The target is a carboxypeptidase regulatory-like domain-containing protein from Natronospirillum.

Target sequence: MKTLMQLASTGLLALALALPAAALDYWSGGVGSEARAEAPTDYNTTFEFFERSGSFLAGVEVRLTDGNGDVLLETTSTGPWLMVNLDEGAYRIEATRESTGEVQRVRFNVASGQQEKYGLRFME

Starting minibinder sequence: MKFKLRVKIINLGDDDVTVTVTYDGKTKTVTLKKGDDGKEIWFEVEFASSSPPTIDLDKLSIKIKSGKKSNLYILIYLEDKDD

Backbone model:
Amino acid sequence: MKTLMQLASTGLLALALALPAAALDYWSGGVGSEARAEAPTDYNTTFEFFERSGSFLAGVEVRLTDGNGDVLLETTSTGPWLMVNLDEGAYRIEATRESTGEVQRVRFNVASGQQEKYGLRFME
Amino acid sequence: MKFKLRVKIINLGDDDVTVTVTYDGKTKTVTLKKGDDGKEIWFEVEFASSSPPTIDLDKLSIKIKSGKKSNLYILIYLEDKDD
């Protein structure tokens, strides 16, 4: 029986409902040559993260928003690739390298039939 | 701090693609036909120093136009400058 919990949690529920959370389908991975060979090929937008030396990075926090500013995805990459399927429209990616705090923000569009990969090189 | 913001574009697809890149109101457009060498554009940019670094490219916008399908690799990077 959870009746009393609801009384105490009314303000907390309001805060939870205020969090931007969109369930956009995505894939992240690509650590090692086997994982890269097994990466999916049916996403239309790929972000590839690497540092100044050219080495691939994982642990990039990504906040993807649409043209209205609504958050579509908040996740942390588990390899150098983050893949999403996006409808036609305008978008913004905010990518933060967790280990350094370096932030990159880029606006881009998606058009019908587009399949694009964006390489984001962090300066550190 | 001053940098060159470079955008390199490689057409990996079979159709011609036009890419329009805007930074801070300045616009440059490239067209890549099938099999073209990659093309690169750049802008002079300046950021305040910070620790940790914040490289805010919100002024950068990339718009891709293709008549059919596109398959591009778009590399975005900053090149250091000493002034």

All structures and binding outcomes here are computed predictions, and none has been tested by experiment.

## Candidate 1

The binder changes L72E and Y73I are predicted to make binding far worse, so the starting design remains the baseline. In that design, L72 packs against target E116, and Y73 hydrogen-bonds to target E48. The candidate has no reliable pose. Plausibly, the new glutamate repels E116, while isoleucine cannot replace the tyrosine's hydrogen bond.

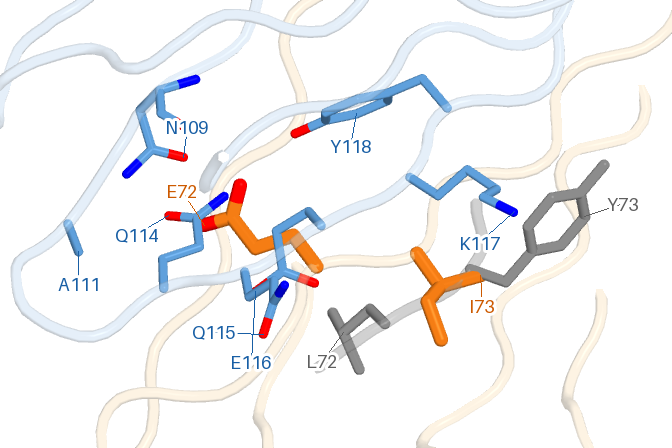
L72E and Y73I overlaid on the earlier pose near target Q115, E116 and K117, with old side chains gray, new ones orange and target residues blue. Each close-up shows one of several predicted models, with close polar atoms joined by dashes; the text counts only contacts that most of the models share.

## Candidate 2

With K59H and I62V, predicted binding is about the same, and the baseline stays. Either residue at binder position 59 only grazes target R107. V62 keeps the backbone hydrogen bonds to target R107 and N109 and adds packing on Y118, while a few contacts elsewhere lapse. The smaller branched side chain appears tolerated.

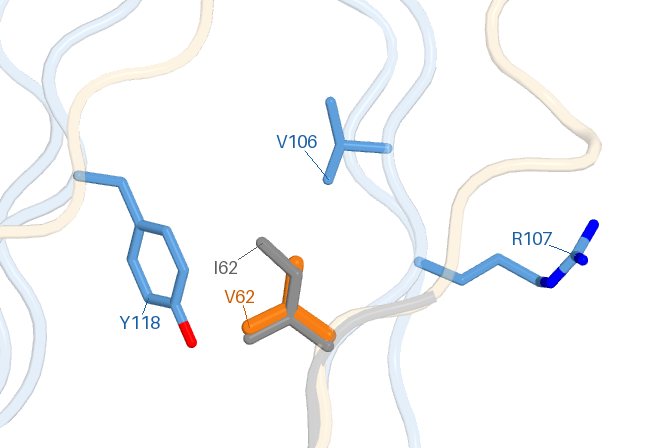
I62V beside target V106, R107 and Y118.

## Candidate 3

The calculation strongly disfavors L60Y, L72F and D80Y, which are dropped. No dependable pose emerges. In the baseline, binder L60 and L72 pair with the target's backbone, and D80 forms a salt bridge with target R52. Tyrosine cannot make that bridge, and the new rings may crowd the paired strands, but these effects cannot be separated.

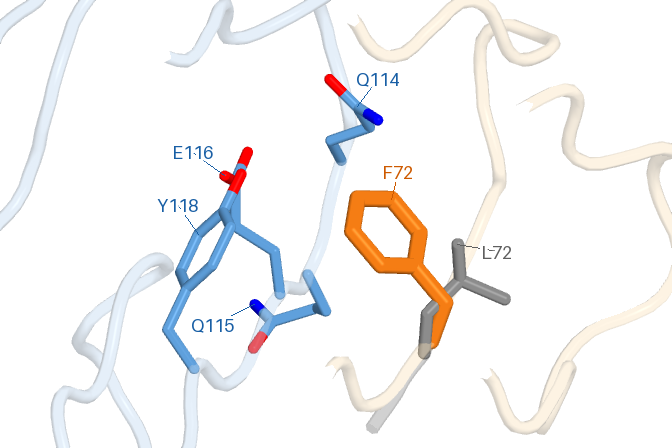
L72F near target Q114, Q115, E116 and Y118.

## Candidate 4

I55V with Y73L is far less likely to bind, by the model, and is discarded. Binder V55 preserves the contacts with target V103 and M123 and adds packing on E102. L73 still touches target K117 but loses the hydrogen bond to E48 and the packing on G119. Tyrosine's ring and hydroxyl thus seem the likelier loss.

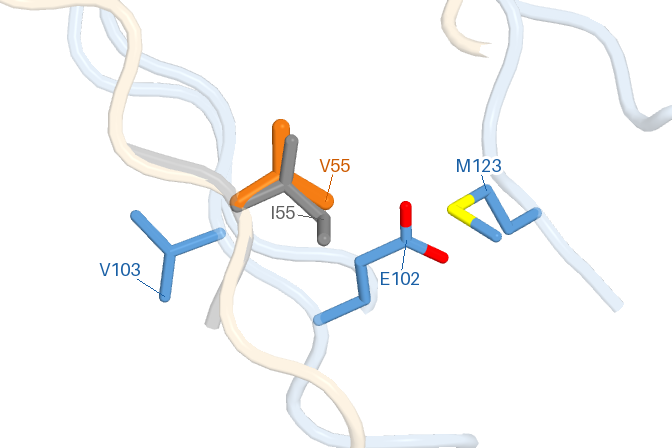
I55V among target E102, V103 and M123.

## Candidate 5

The combination I10T, N71K and L72N is predicted to bind better and becomes the baseline. Binder position 10 makes no lasting target contact, and position 71 only brushes target Q115 and E116. N72 retains leucine's backbone pairing and packing while adding a side-chain hydrogen bond to target E116. A neutral amide is a natural partner for a carboxylate, so this may explain the gain, although the change is not isolated.

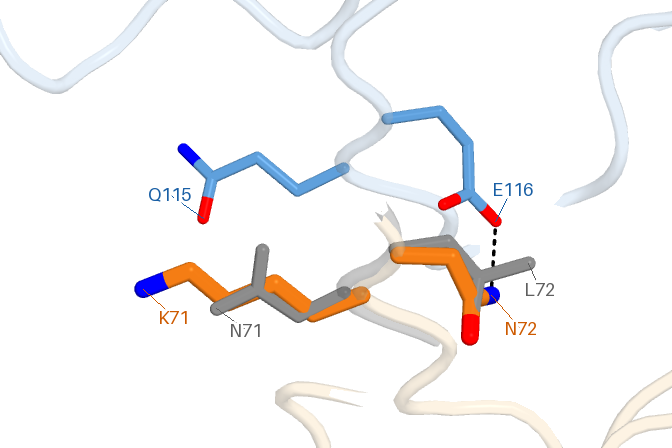
L72N and N71K beside target Q115 and E116.

## Candidate 6

S61D and I76G make predicted binding much worse and are not kept. The model cannot place this binder with confidence. Binder S61 has little target contact in the baseline, whereas I76 packs on target V106 and L120 and pairs with the backbone of G119 and R121. Glycine probably leaves that hydrophobic patch uncovered and loosens the strand.

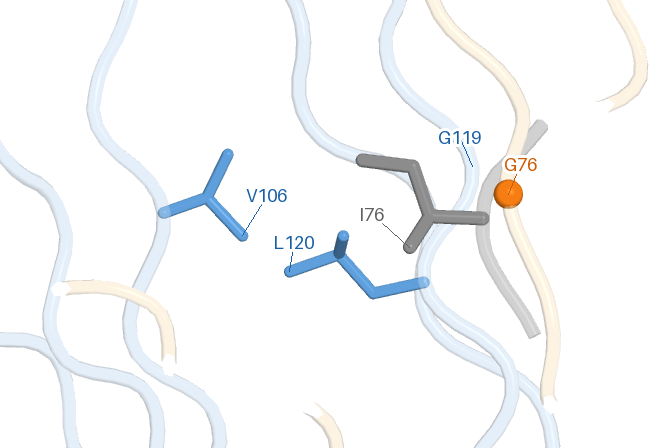
I76G overlaid on the earlier pose near target V106, G119 and L120.

## Candidate 7

F3V and S70H are heavily disfavored by the calculation, leaving the baseline in place. Binder V3 loses phenylalanine's contact with target M123, which binder F47 now touches. H70 reproduces serine's contacts with target Q114, Q115 and E116, while binder D56 loses its salt bridge to target R105. These modest shifts do not readily explain so large a drop.

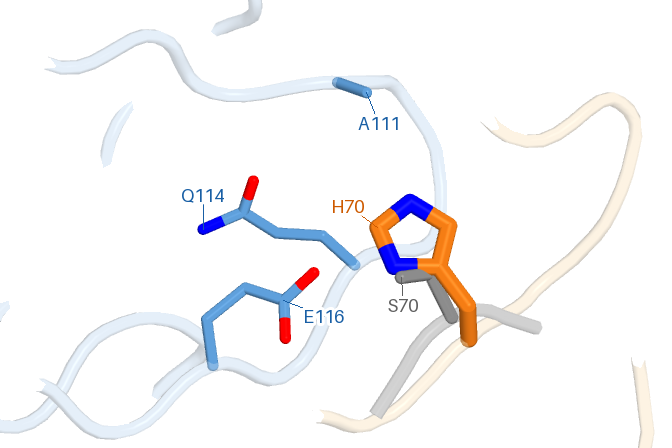
S70H near target A111, Q114 and E116.

## Candidate 8

A binder carrying L60E, I62V and K71R is predicted to bind far worse and is set aside. It has no trustworthy pose. I62V appeared tolerated in candidate 2, and K71R conserves charge at a marginal contact. Suspicion therefore falls on L60E, which puts a charge where leucine packs against the hydrophobic target residue V106.

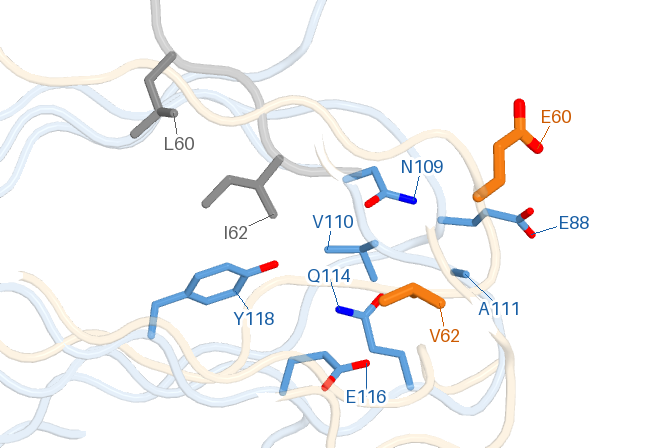
I62V and L60E overlaid on the earlier pose near target N109, V110 and Y118.

## Candidate 9

F3G and P52K leave the modelled likelihood of binding essentially unchanged and are not carried forward. Binder G3 gives up target M123, but binder F47 and P53 now pack there. K52, like proline, only skims the target near T100. The ring at position 3 seems dispensable, which suggests that its loss alone does not explain candidate 7.

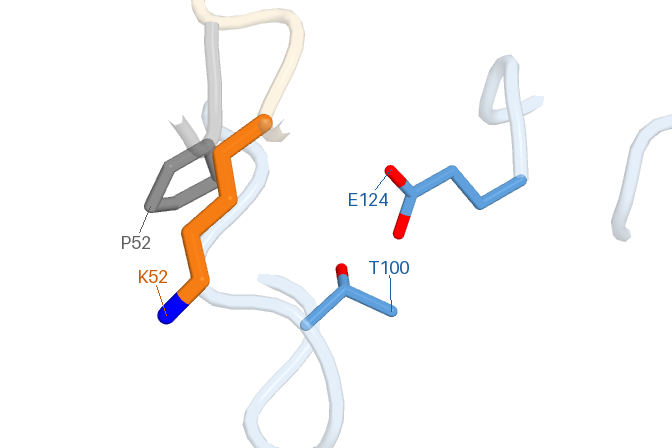
P52K near target T100 and E124.

## Candidate 10

The calculation rates L57G, K71N and N72L about level with the baseline, which is retained. Binder L72 loses the side-chain hydrogen bond to target E116, and position 71 stays peripheral. G57 gains backbone pairing with target R105, and the nearby loop adds packing, although binder D56 and D58 lose salt bridges to target R105 and R107. Gains and losses may cancel.

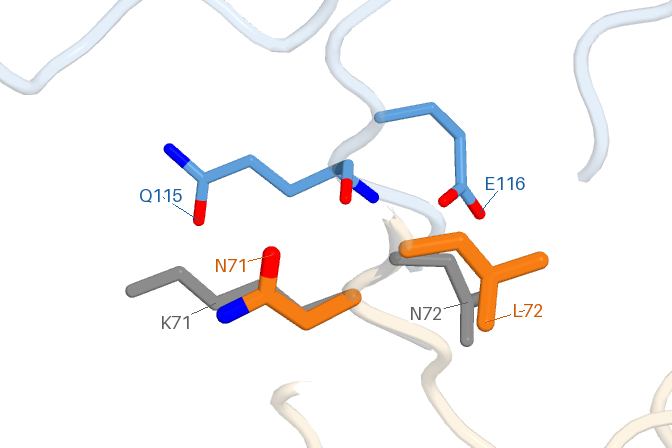
N72L and K71N beside target Q115 and E116.

## Candidate 11

With L60M and N72Q, the design is much less likely to bind, by the model, and neither change is kept. Binder M60 loses the packing on target V106 and the backbone pairing with R107. Q72 stays paired to the target strand but no longer engages E116, and binder S70 also loses its hydrogen bond to that residue. Glutamine's extra length may misplace the amide.

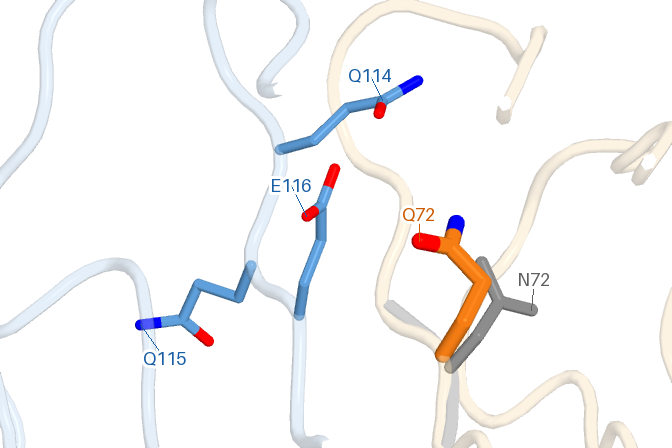
N72Q near target Q114, Q115 and E116.

## Candidate 12

I76T and L78F are predicted to weaken binding greatly and are rejected. No convincing pose remains. Threonine keeps isoleucine's branching but brings a hydroxyl to target V106 and L120, a likely mismatch. Phenylalanine may also fit poorly where binder L78 rests on target M123.

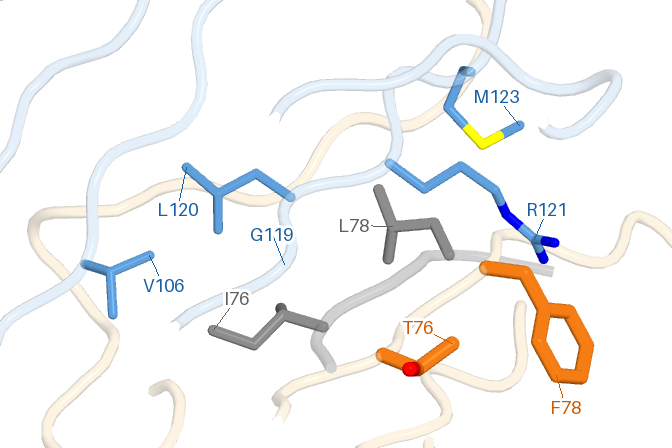
I76T and L78F overlaid on the earlier pose near target V106, L120 and M123.

## Candidate 13

The set L60F, K69N and N72L is strongly disfavored by the calculation, and the baseline holds. Binder F60 keeps leucine's contacts with target V106 and R107, and position 69 still only grazes target G113. L72 loses both side-chain and backbone hydrogen bonding to target E116. That loss may contribute, but candidate 10 carries N72L without a net penalty, so the size of the drop is unexplained.

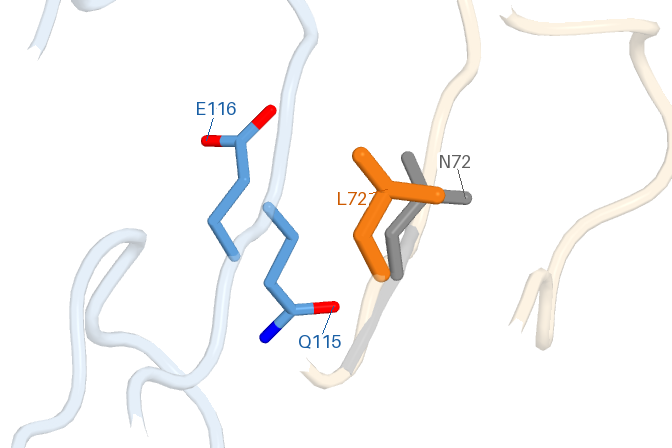
N72L beside target Q115 and E116.

## Candidate 14

L75W together with D80A is predicted to bind worse and is not adopted. Binder W75 adds packing on target F50, but its neighbor Y73 loses contact with target G119. A80 abandons the salt bridge to target R52. The larger ring apparently fails to repay the lost charge pair, or is itself awkward here.

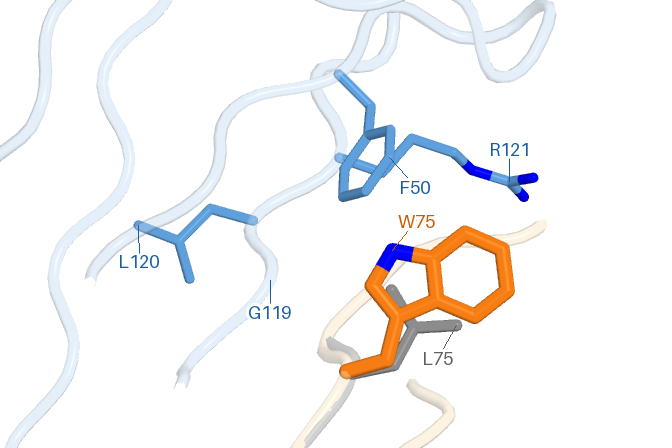
L75W near target F50, G119, L120 and R121.

## Candidate 15

By the model, D56N and N72L make binding less likely, so the baseline is unchanged. Neutral binder N56 cannot keep the salt bridge to target R105, and L72 again lacks the side-chain hydrogen bond to target E116. Binder I55 and L57 gain backbone pairing, but D58 and L60 lose contacts with target V106 and R107. The lost polar interactions plausibly outweigh the gains.

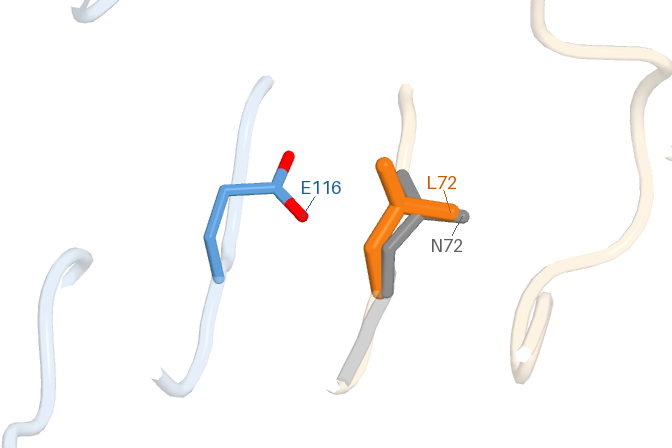
N72L beside target E116.

## Candidate 16

For P52T and I76Q, predicted binding is far worse, and both are discarded. The complex cannot be modelled with confidence. Binder position 52 is peripheral and accepts lysine in candidate 9, making I76Q the likelier cause. Like glycine and threonine, glutamine probably offers target V106 and L120 too little hydrophobic surface.

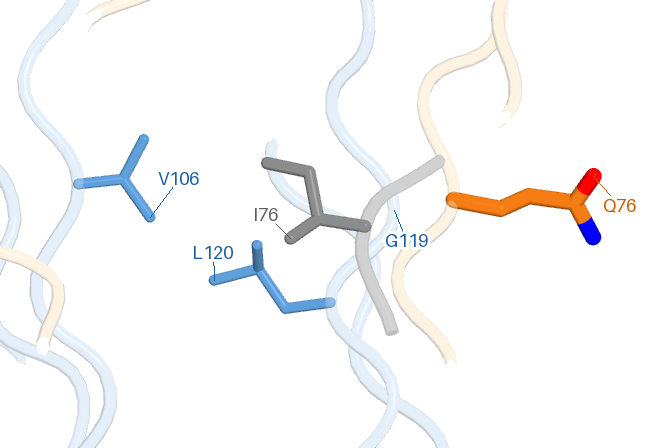
I76Q overlaid on the earlier pose near target V106, G119 and L120.

## Candidate 17

P53L and T54S are favored by the calculation and enter the baseline. Binder P53 hardly reaches the target, whereas L53 packs on target E102 and M123 and pairs with the backbone of V103. Replacing proline supplies a backbone NH and frees the loop, which may permit this fit. S54 adds a hydrogen bond to target R105, and binder I55 gains contacts with target V103 and Q104. The predicted gain comes despite losing binder D56's salt bridge and L60's packing on target V106.

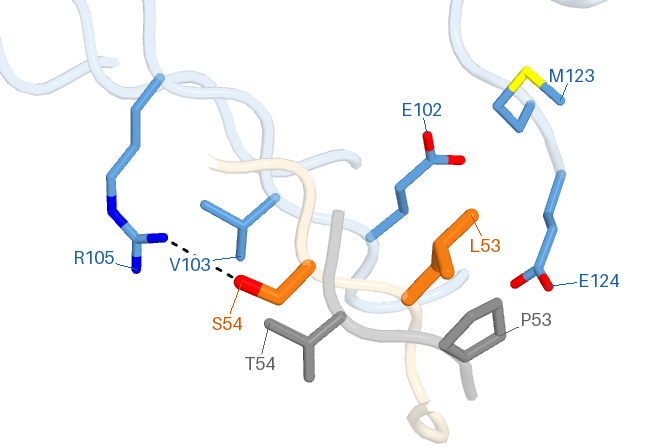
P53L and T54S near target E102, V103, R105 and M123.

## Candidate 18

The pair S70T and N72I is predicted to bind worse and is left behind. Binder T70 and I72 both keep some backbone pairing, but neither hydrogen-bonds to target E116. Binder L53 and S54 also lose recently acquired contacts, while some older ones return. Branching close to the backbone may hinder the approach to E116, and isoleucine has no polar group to offer it.

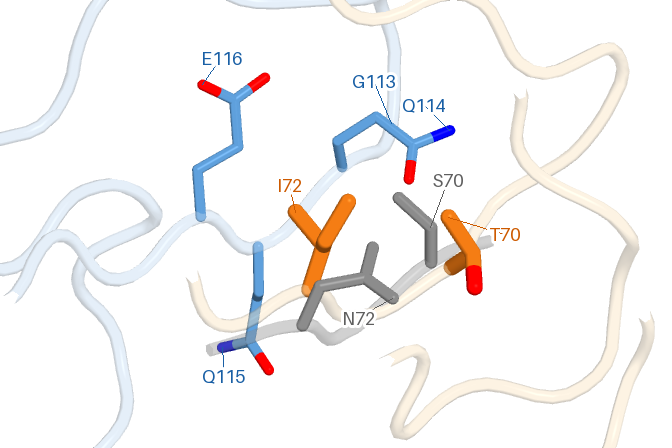
N72I and S70T beside target G113, Q114, Q115 and E116.

## Candidate 19

With L57G and L60F, the design is more likely to bind, by the model, and becomes the baseline. Binder G57 trades pairing with target R105 for a backbone hydrogen bond to R107. Where L60 only grazes the target, F60 packs on V106 and pairs with R107. Binder S61 and I62 add packing on the same target residues. Neither change appears in an improved design in candidates 10 and 13, so the benefit may depend on glycine letting the ring settle, or on the altered loop at positions 53 and 54.

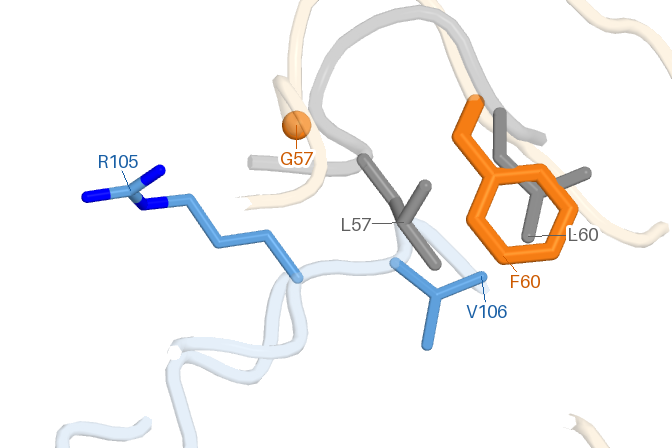
L57G and L60F near target R105 and V106, with the old binder overlaid on the new pose.

## The best design

Candidate 19 is the best overall, carrying I10T, P53L, T54S, L57G, L60F, N71K and L72N. It is predicted to bind far better than the starting design, with a confidently modelled interface.

Final sequence: MKFKLRVKITNLGDDDVTVTVTYDGKTKTVTLKKGDDGKEIWFEVEFASSSPLSIDGDKFSIKIKSGKKSKNYILIYLEDKDD

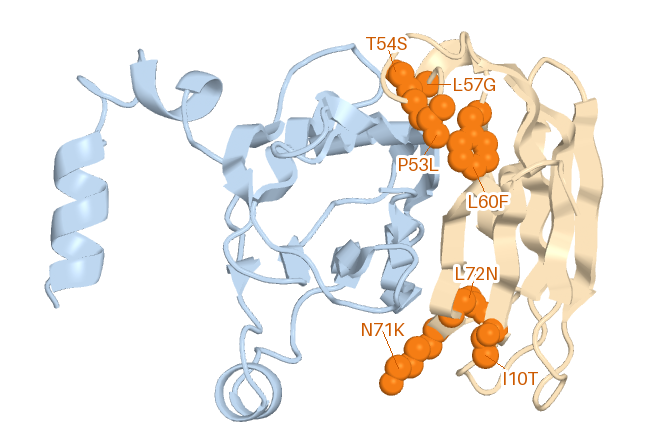
The final complex, with the target pale blue, the binder pale orange and side chains that differ from the start as orange spheres.

## What this target wants

The predictions favor a binder that pairs its backbone with two target strands: binder residues 53–64 along target V103–N109, and 70–78 along Q115–R121. Between them, target V106 and L120 appear to need hydrophobic cover, supplied by binder I76, with F60 and I62 also resting on V106. Every candidate with glycine or a polar residue at 76 loses a reliable pose. Phenylalanine at 60 is favored only alongside G57 and the loop carrying L53 and S54, while candidates with tyrosine, glutamate or methionine there fare poorly.

Around this core, the calculation favors small polar side chains, S70 and N72, facing target E116, and Y73 reaching target E48. The best design also keeps the binder's acidic D58 and D80 opposite target R92 and R52, and L53 and L78 against target M123. Binder positions 3, 52 and 59 look permissive. The substitutions to avoid are larger residues at 70, acidic, aromatic, longer or β-branched ones at 72, and aliphatic ones at 73. Because every candidate combines changes, these preferences remain inferences about each position.